# Reading a nanobody interface with a tail assembly chaperone

The starting design is a 121-residue nanobody facing a largely helical surface of a tail assembly chaperone, possibly one domain of it.

Target: MTDQPVTEAQPGPKYPHVYVQLTGQDGNAFMVMGLVQRALREAGASKEELDAYLAESMSGDYENLLRVAASWVEVG

Starting nanobody: QVQLQESGGGLVQAGGSLRLSCTYSGQIDDDYLDGWFRQAPGKERETVATIDDDTGATQYADAVKGRFTISRDNAKDTVYLEMNSLKPEDTAVYYCASLDLWTSRPPSVNWGQGTQVTVSS

Its CDR3 loop lies across target Phe30, Met31, Gly34, Leu35, Arg38 and Arg41, while CDR2 reaches target Lys47, Asp51, Leu54, Ala55 and Met58. CDR1 and the framework also touch target Phe30.

The structures are models, so every effect on binding is a prediction. Each round makes replacements in the template, the best nanobody so far. Numbering runs sequentially along each chain.

## 1. What do G35L, Q59W, P107F and S108M do?

Result: The variant is predicted to bind worse. All three CDRs gain bulk, including where Gln59 meets target Met58 and Pro107 meets target Leu35. Crowding is possible, but no reliable pose emerges to show it.

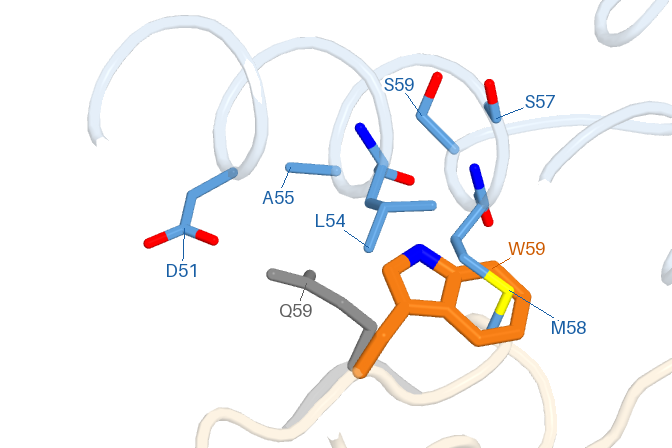
Q59W, overlaid on the earlier pose near target Leu54, Ala55 and Met58, with the old side chain gray, the new orange and target residues blue. Throughout, dashed lines are the polar contacts of just the one model drawn; only those that persist from model to model count as bonds in the text.

## 2. How does V109I in CDR3 fare?

Result: It comes out ahead in the prediction and becomes the template. Isoleucine keeps valine's contacts with target Phe30 and Met31 and also reaches Asn28. Its extra carbon probably covers this greasy patch more fully.

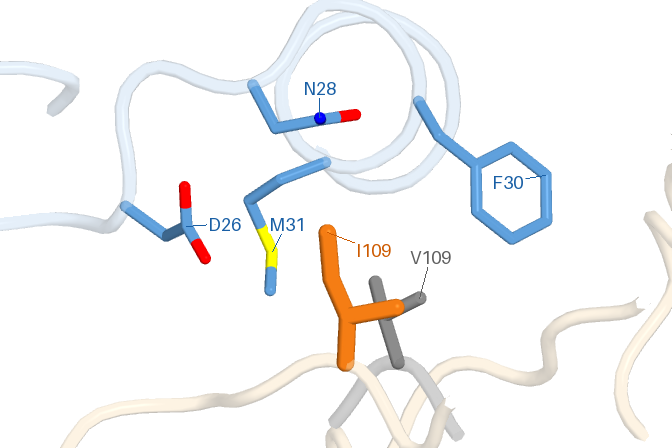
V109I beside target Asn28, Phe30 and Met31.

## 3. What follows from D52A, D54R and P107L?

Result: The model rates binding more likely, so all three carry forward. The pose shifts. In CDR2, position 52 trades polar bonds with target Gln37 and Arg41 for contact with Met58, and position 54 switches its salt bridge from target Arg41 to Asp51. In CDR3, Leu107 spans target Met31, Gly34, Leu35 and Arg38, where the template's proline met only Met31. Credit cannot be divided here.

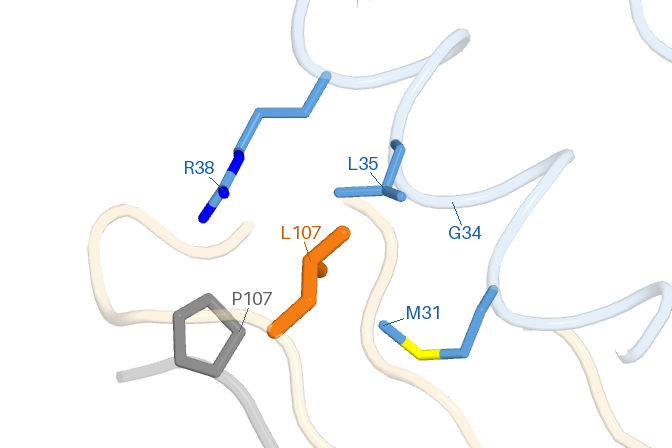
P107L near target Met31, Gly34, Leu35 and Arg38, with the old binder overlaid on the new pose.

## 4. What about R54S, L99F and P106M?

Result: Predicted binding is far worse. Serine cannot keep the salt bridge to target Asp51, and CDR3 grows bulkier beside target Phe30. With no dependable pose, the cause stays uncertain.

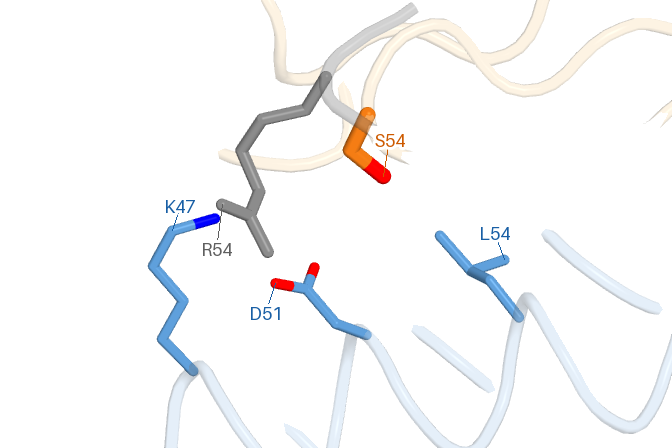
R54S near target Lys47, Asp51 and Leu54.

## 5. Where do L33I, I51L, T103R and L107Y lead?

Result: This design falls far behind in the prediction. The model cannot place it reliably. Tyrosine may be too large for Leu107's site, or Arg103 may repel target Arg41, but neither is tested alone.

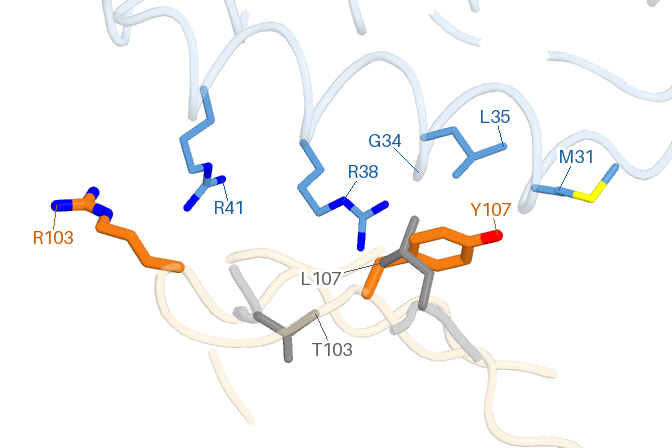
L107Y and T103R near target Met31, Leu35, Arg38 and Arg41.

## 6. How do T50Y, A57L, Q59V and A97Y compare?

Result: Binding is less likely, by the model. In CDR2, Tyr50 and Leu57 touch more of the target, but Val59 loses glutamine's hydrogen bonds to the backbone of target Ser57 and Gly60. Framework Phe37 also leaves target Asn28 and Phe30, perhaps displaced by the new tyrosines.

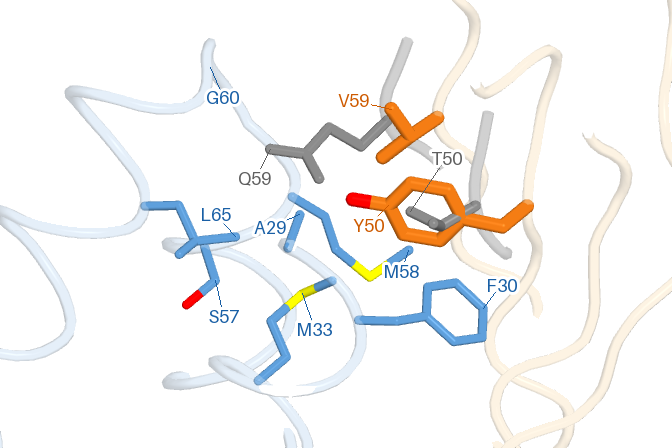
Q59V and T50Y near target Phe30, Met33, Ser57, Met58 and Gly60.

## 7. What happens with R54Q, S98F and I109F?

Result: The variant is predicted to bind far worse. Neutral Gln54 only grazes target Asp51, and the two CDR3 phenylalanines reach no new partners. The missing salt bridge is a plausible cause.

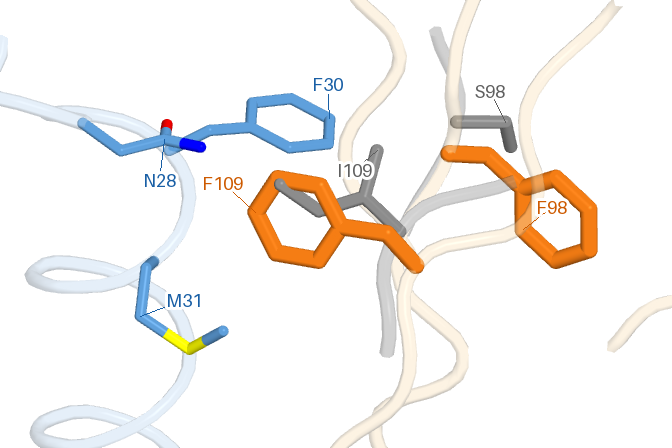
I109F and S98F near target Asn28, Phe30 and Met31.

## 8. What do A97V, L99P and I109L do in CDR3?

Result: The prediction is about level, and the template stays. All three still touch target Phe30, and Leu109 keeps target Met31. This patch seems to accept several aliphatic shapes.

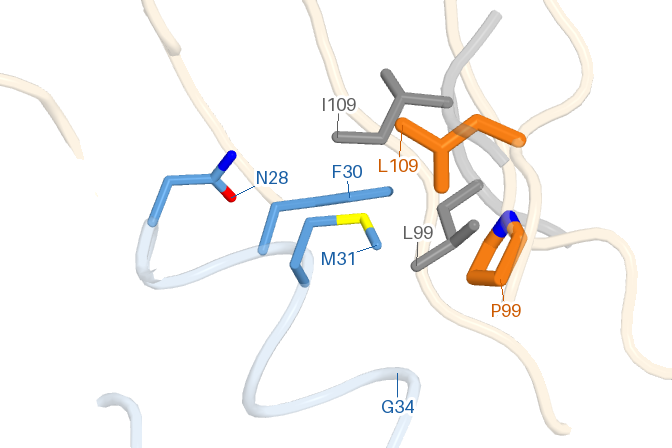
I109L and L99P near target Phe30 and Met31.

## 9. How does I28L in CDR1 fare?

Result: Predicted binding is essentially unchanged, so the template stands. Neither side chain holds a lasting contact with the target.

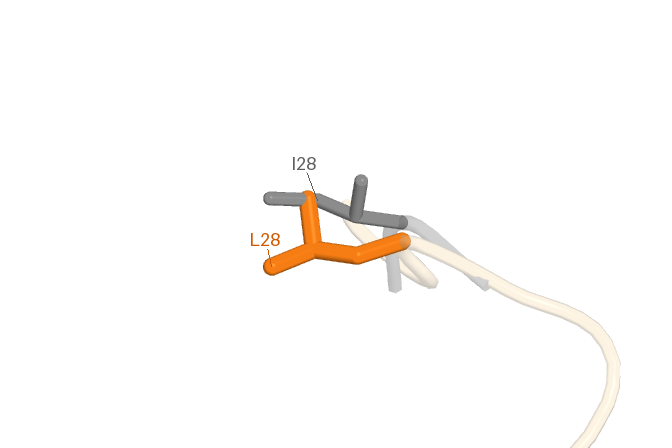
I28L, with no target residue close enough to draw.

## 10. What follows from L33T, G35K and T55S?

Result: The design comes out behind in the prediction. In CDR1, Thr33 gives up leucine's contacts with target Phe30 and Met33 for Leu54, while Lys35 brings a charge beside target Phe30. Ser55 loses touch with target Asp51. More polar residues may suit the hydrophobic patch poorly.

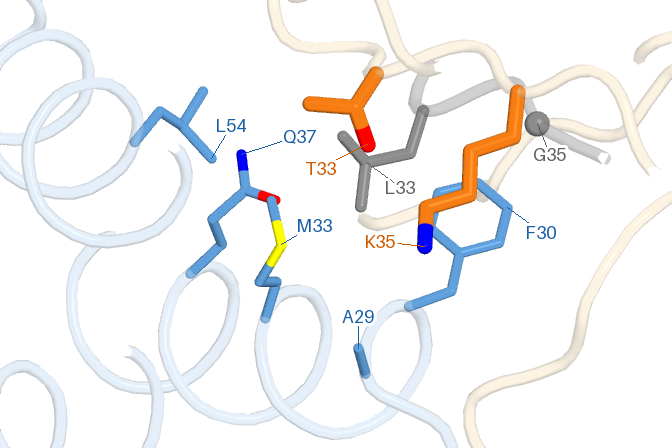
L33T and G35K near target Phe30, Met33 and Leu54.

## 11. What about D34M, A52L and R105S?

Result: The model sees little difference, and the template remains. Position 52 moves from target Met58 to Leu54, and Met34 stays marginal. Ser105 keeps the hydrogen bond to target Arg38, which uses the binder's backbone and so needs no arginine.

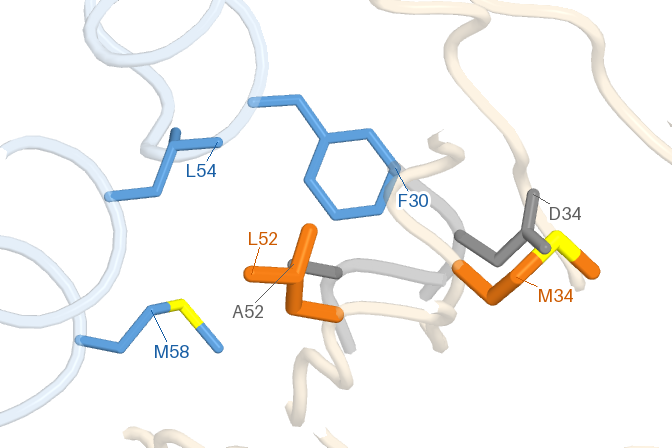
A52L and D34M near target Phe30, Leu54 and Met58.

## 12. Where do T50M, R54L, Q59V and L107Q lead?

Result: Binding is far less likely, by the model. Met50 gains contacts, but Leu54 loses the bridge to target Asp51 and Val59 loses its hydrogen bonds. Polar Gln107 abandons leucine's broad packing for a hydrogen bond to target Gln37. Several losses could contribute.

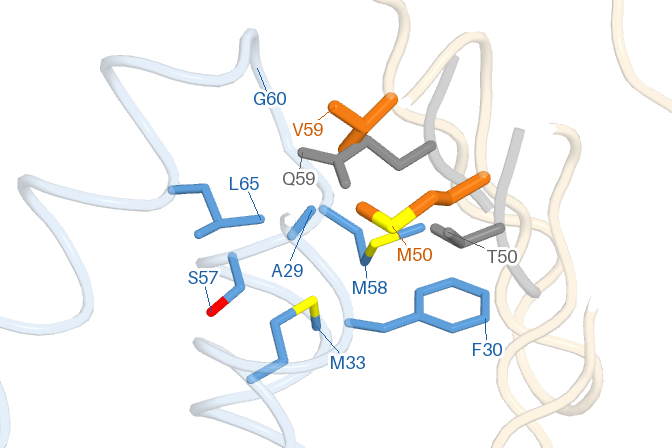
Q59V and T50M near target Phe30, Ser57, Met58 and Gly60.

## 13. What does R54L do alone?

Result: It is predicted to bind far worse. Leucine only brushes target Lys47 and Asp51, isolating the importance of Arg54. Arginine's reach and positive charge probably secure CDR2 to target Asp51, outweighing any repulsion from Lys47.

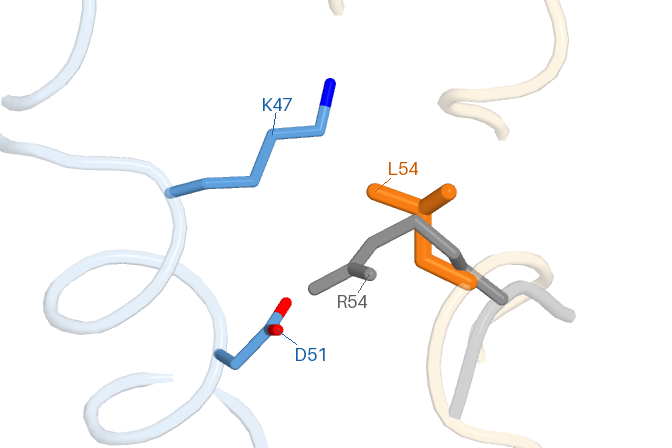
R54L near target Lys47 and Asp51.

## 14. How do Y32I, D34M and W102G compare?

Result: They roughly tie with the template in the prediction and are not kept. Both CDR1 positions stay peripheral. Gly102 exchanges tryptophan's contact with target Arg41 for a backbone hydrogen bond to target Arg38, so the large ring appears dispensable.

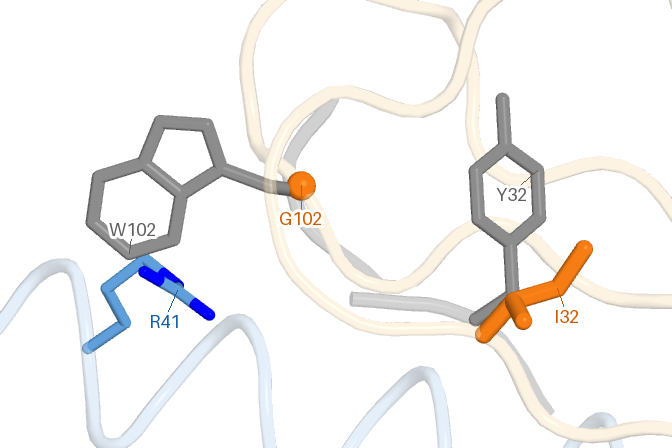
W102G and Y32I, with target Arg41.

## 15. What happens with D53S, A57L, W102G and S108K?

Result: This variant is predicted to bind better and becomes the template. Leu57 adds target Ala55 to alanine's contact with Met58, and Gly102 again bonds to target Arg38. Ser53 and Lys108 make little or no contact. A57L and W102G each appeared earlier in sets that brought no gain, so neither earns sole credit.

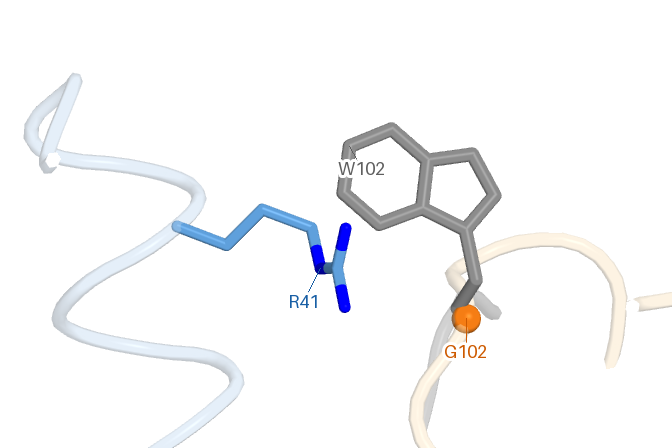
W102G beside target Arg41.

## 16. How does I28L fare in this template?

Result: Predicted binding hardly moves, and the replacement is set aside. This CDR1 position still has no steady partner on the target.

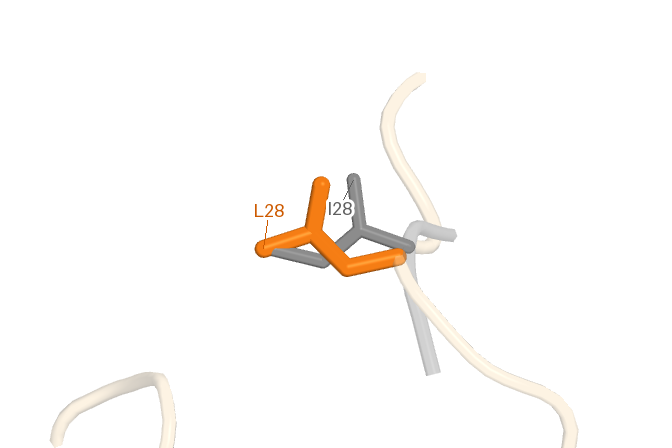
I28L, with no target residue within drawing range.

## 17. What follows from R54W, L101D and T103M?

Result: The prediction puts this design far behind. In CDR3, Asp101 forms salt bridges with target Arg38 and Arg41, and Met103 rests against target Arg41. Those gains apparently cannot offset the losses, which include the bridge from position 54 to target Asp51.

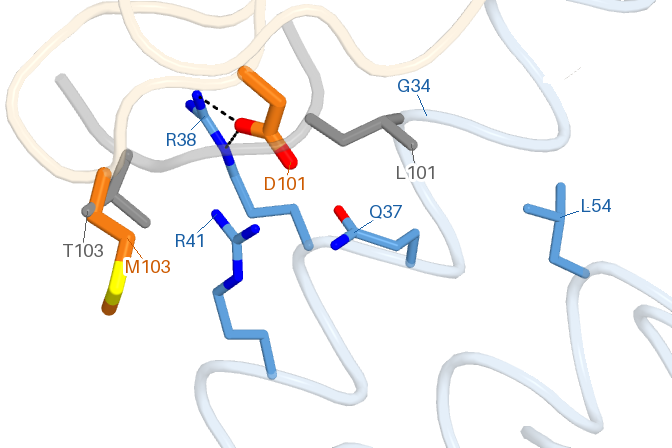
L101D and T103M near target Gln37, Arg38 and Arg41.

## 18. What do I28L, D29S and D34S do in CDR1?

Result: The model finds binding more likely, and all three enter the template. Only position 34 even grazes the target, at Phe30, and although binder Thr55 regains target Asp51, the contacts do not explain the gain. Since I28L alone was neutral, removing the aspartates may matter, perhaps through loop shape or charge.

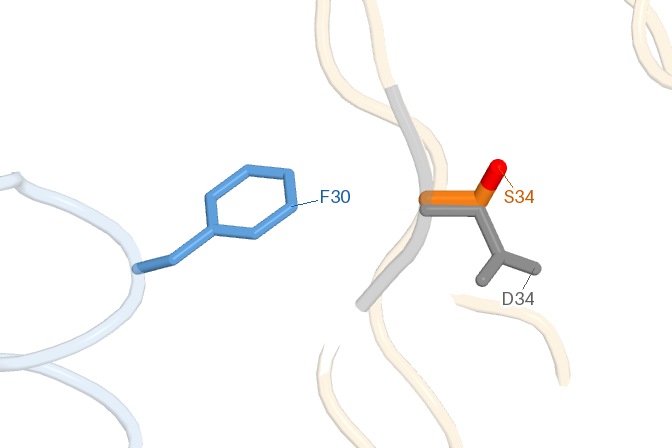
D34S near target Phe30.

## 19. Where do T50D, R54E, L99M and S104I lead?

Result: The variant is predicted to bind far worse. Glu54 pairs with target Lys47 but puts a negative charge beside target Asp51. Asp50 loses target Met58 and places another charge against Phe30. Met99's added contact with target Met31 apparently cannot compensate.

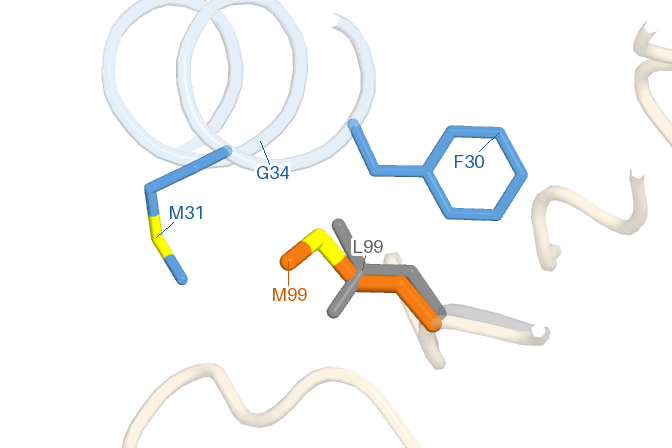
L99M near target Phe30, Met31 and Gly34.

## What this target wants from a binder

The best design comes from round 18 and carries the replacements of rounds 2, 3, 15 and 18. It is predicted to bind far better than the start, with a confidently modelled interface.

Final nanobody: QVQLQESGGGLVQAGGSLRLSCTYSGQLSDDYLSGWFRQAPGKERETVATIASRTGLTQYADAVKGRFTISRDNAKDTVYLEMNSLKPEDTAVYYCASLDLGTSRPLKINWGQGTQVTVSS

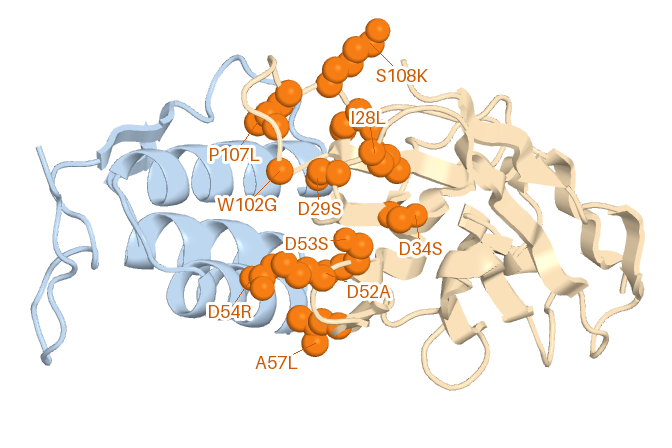
The final complex, with the target pale blue, the binder pale orange and side chains that differ from the start as orange spheres.

The predictions favor hydrophobic cover around target Phe30 and Met31, supplied by binder Leu33, Phe37, Leu99 and Ile109, with Leu107 extending to target Leu35 and Arg38. Binder Thr50, Ala52, Leu57 and Gln59 surround target Met58, and Gln59 also bonds to the backbone of target Gly60.

The clearest preference is for a long, positive side chain at binder position 54, facing target Asp51: every variant that gives up this arginine falls far behind. Target Arg38 and Arg41 are met by the CDR3 backbone at positions 103 and 105, where side-chain identity may matter less.

On evidence from combined replacements only, the predictions also argue against new aromatic bulk at binder positions 50, 59, 107 and 109, and against polar or charged replacements facing target Phe30 and Met31.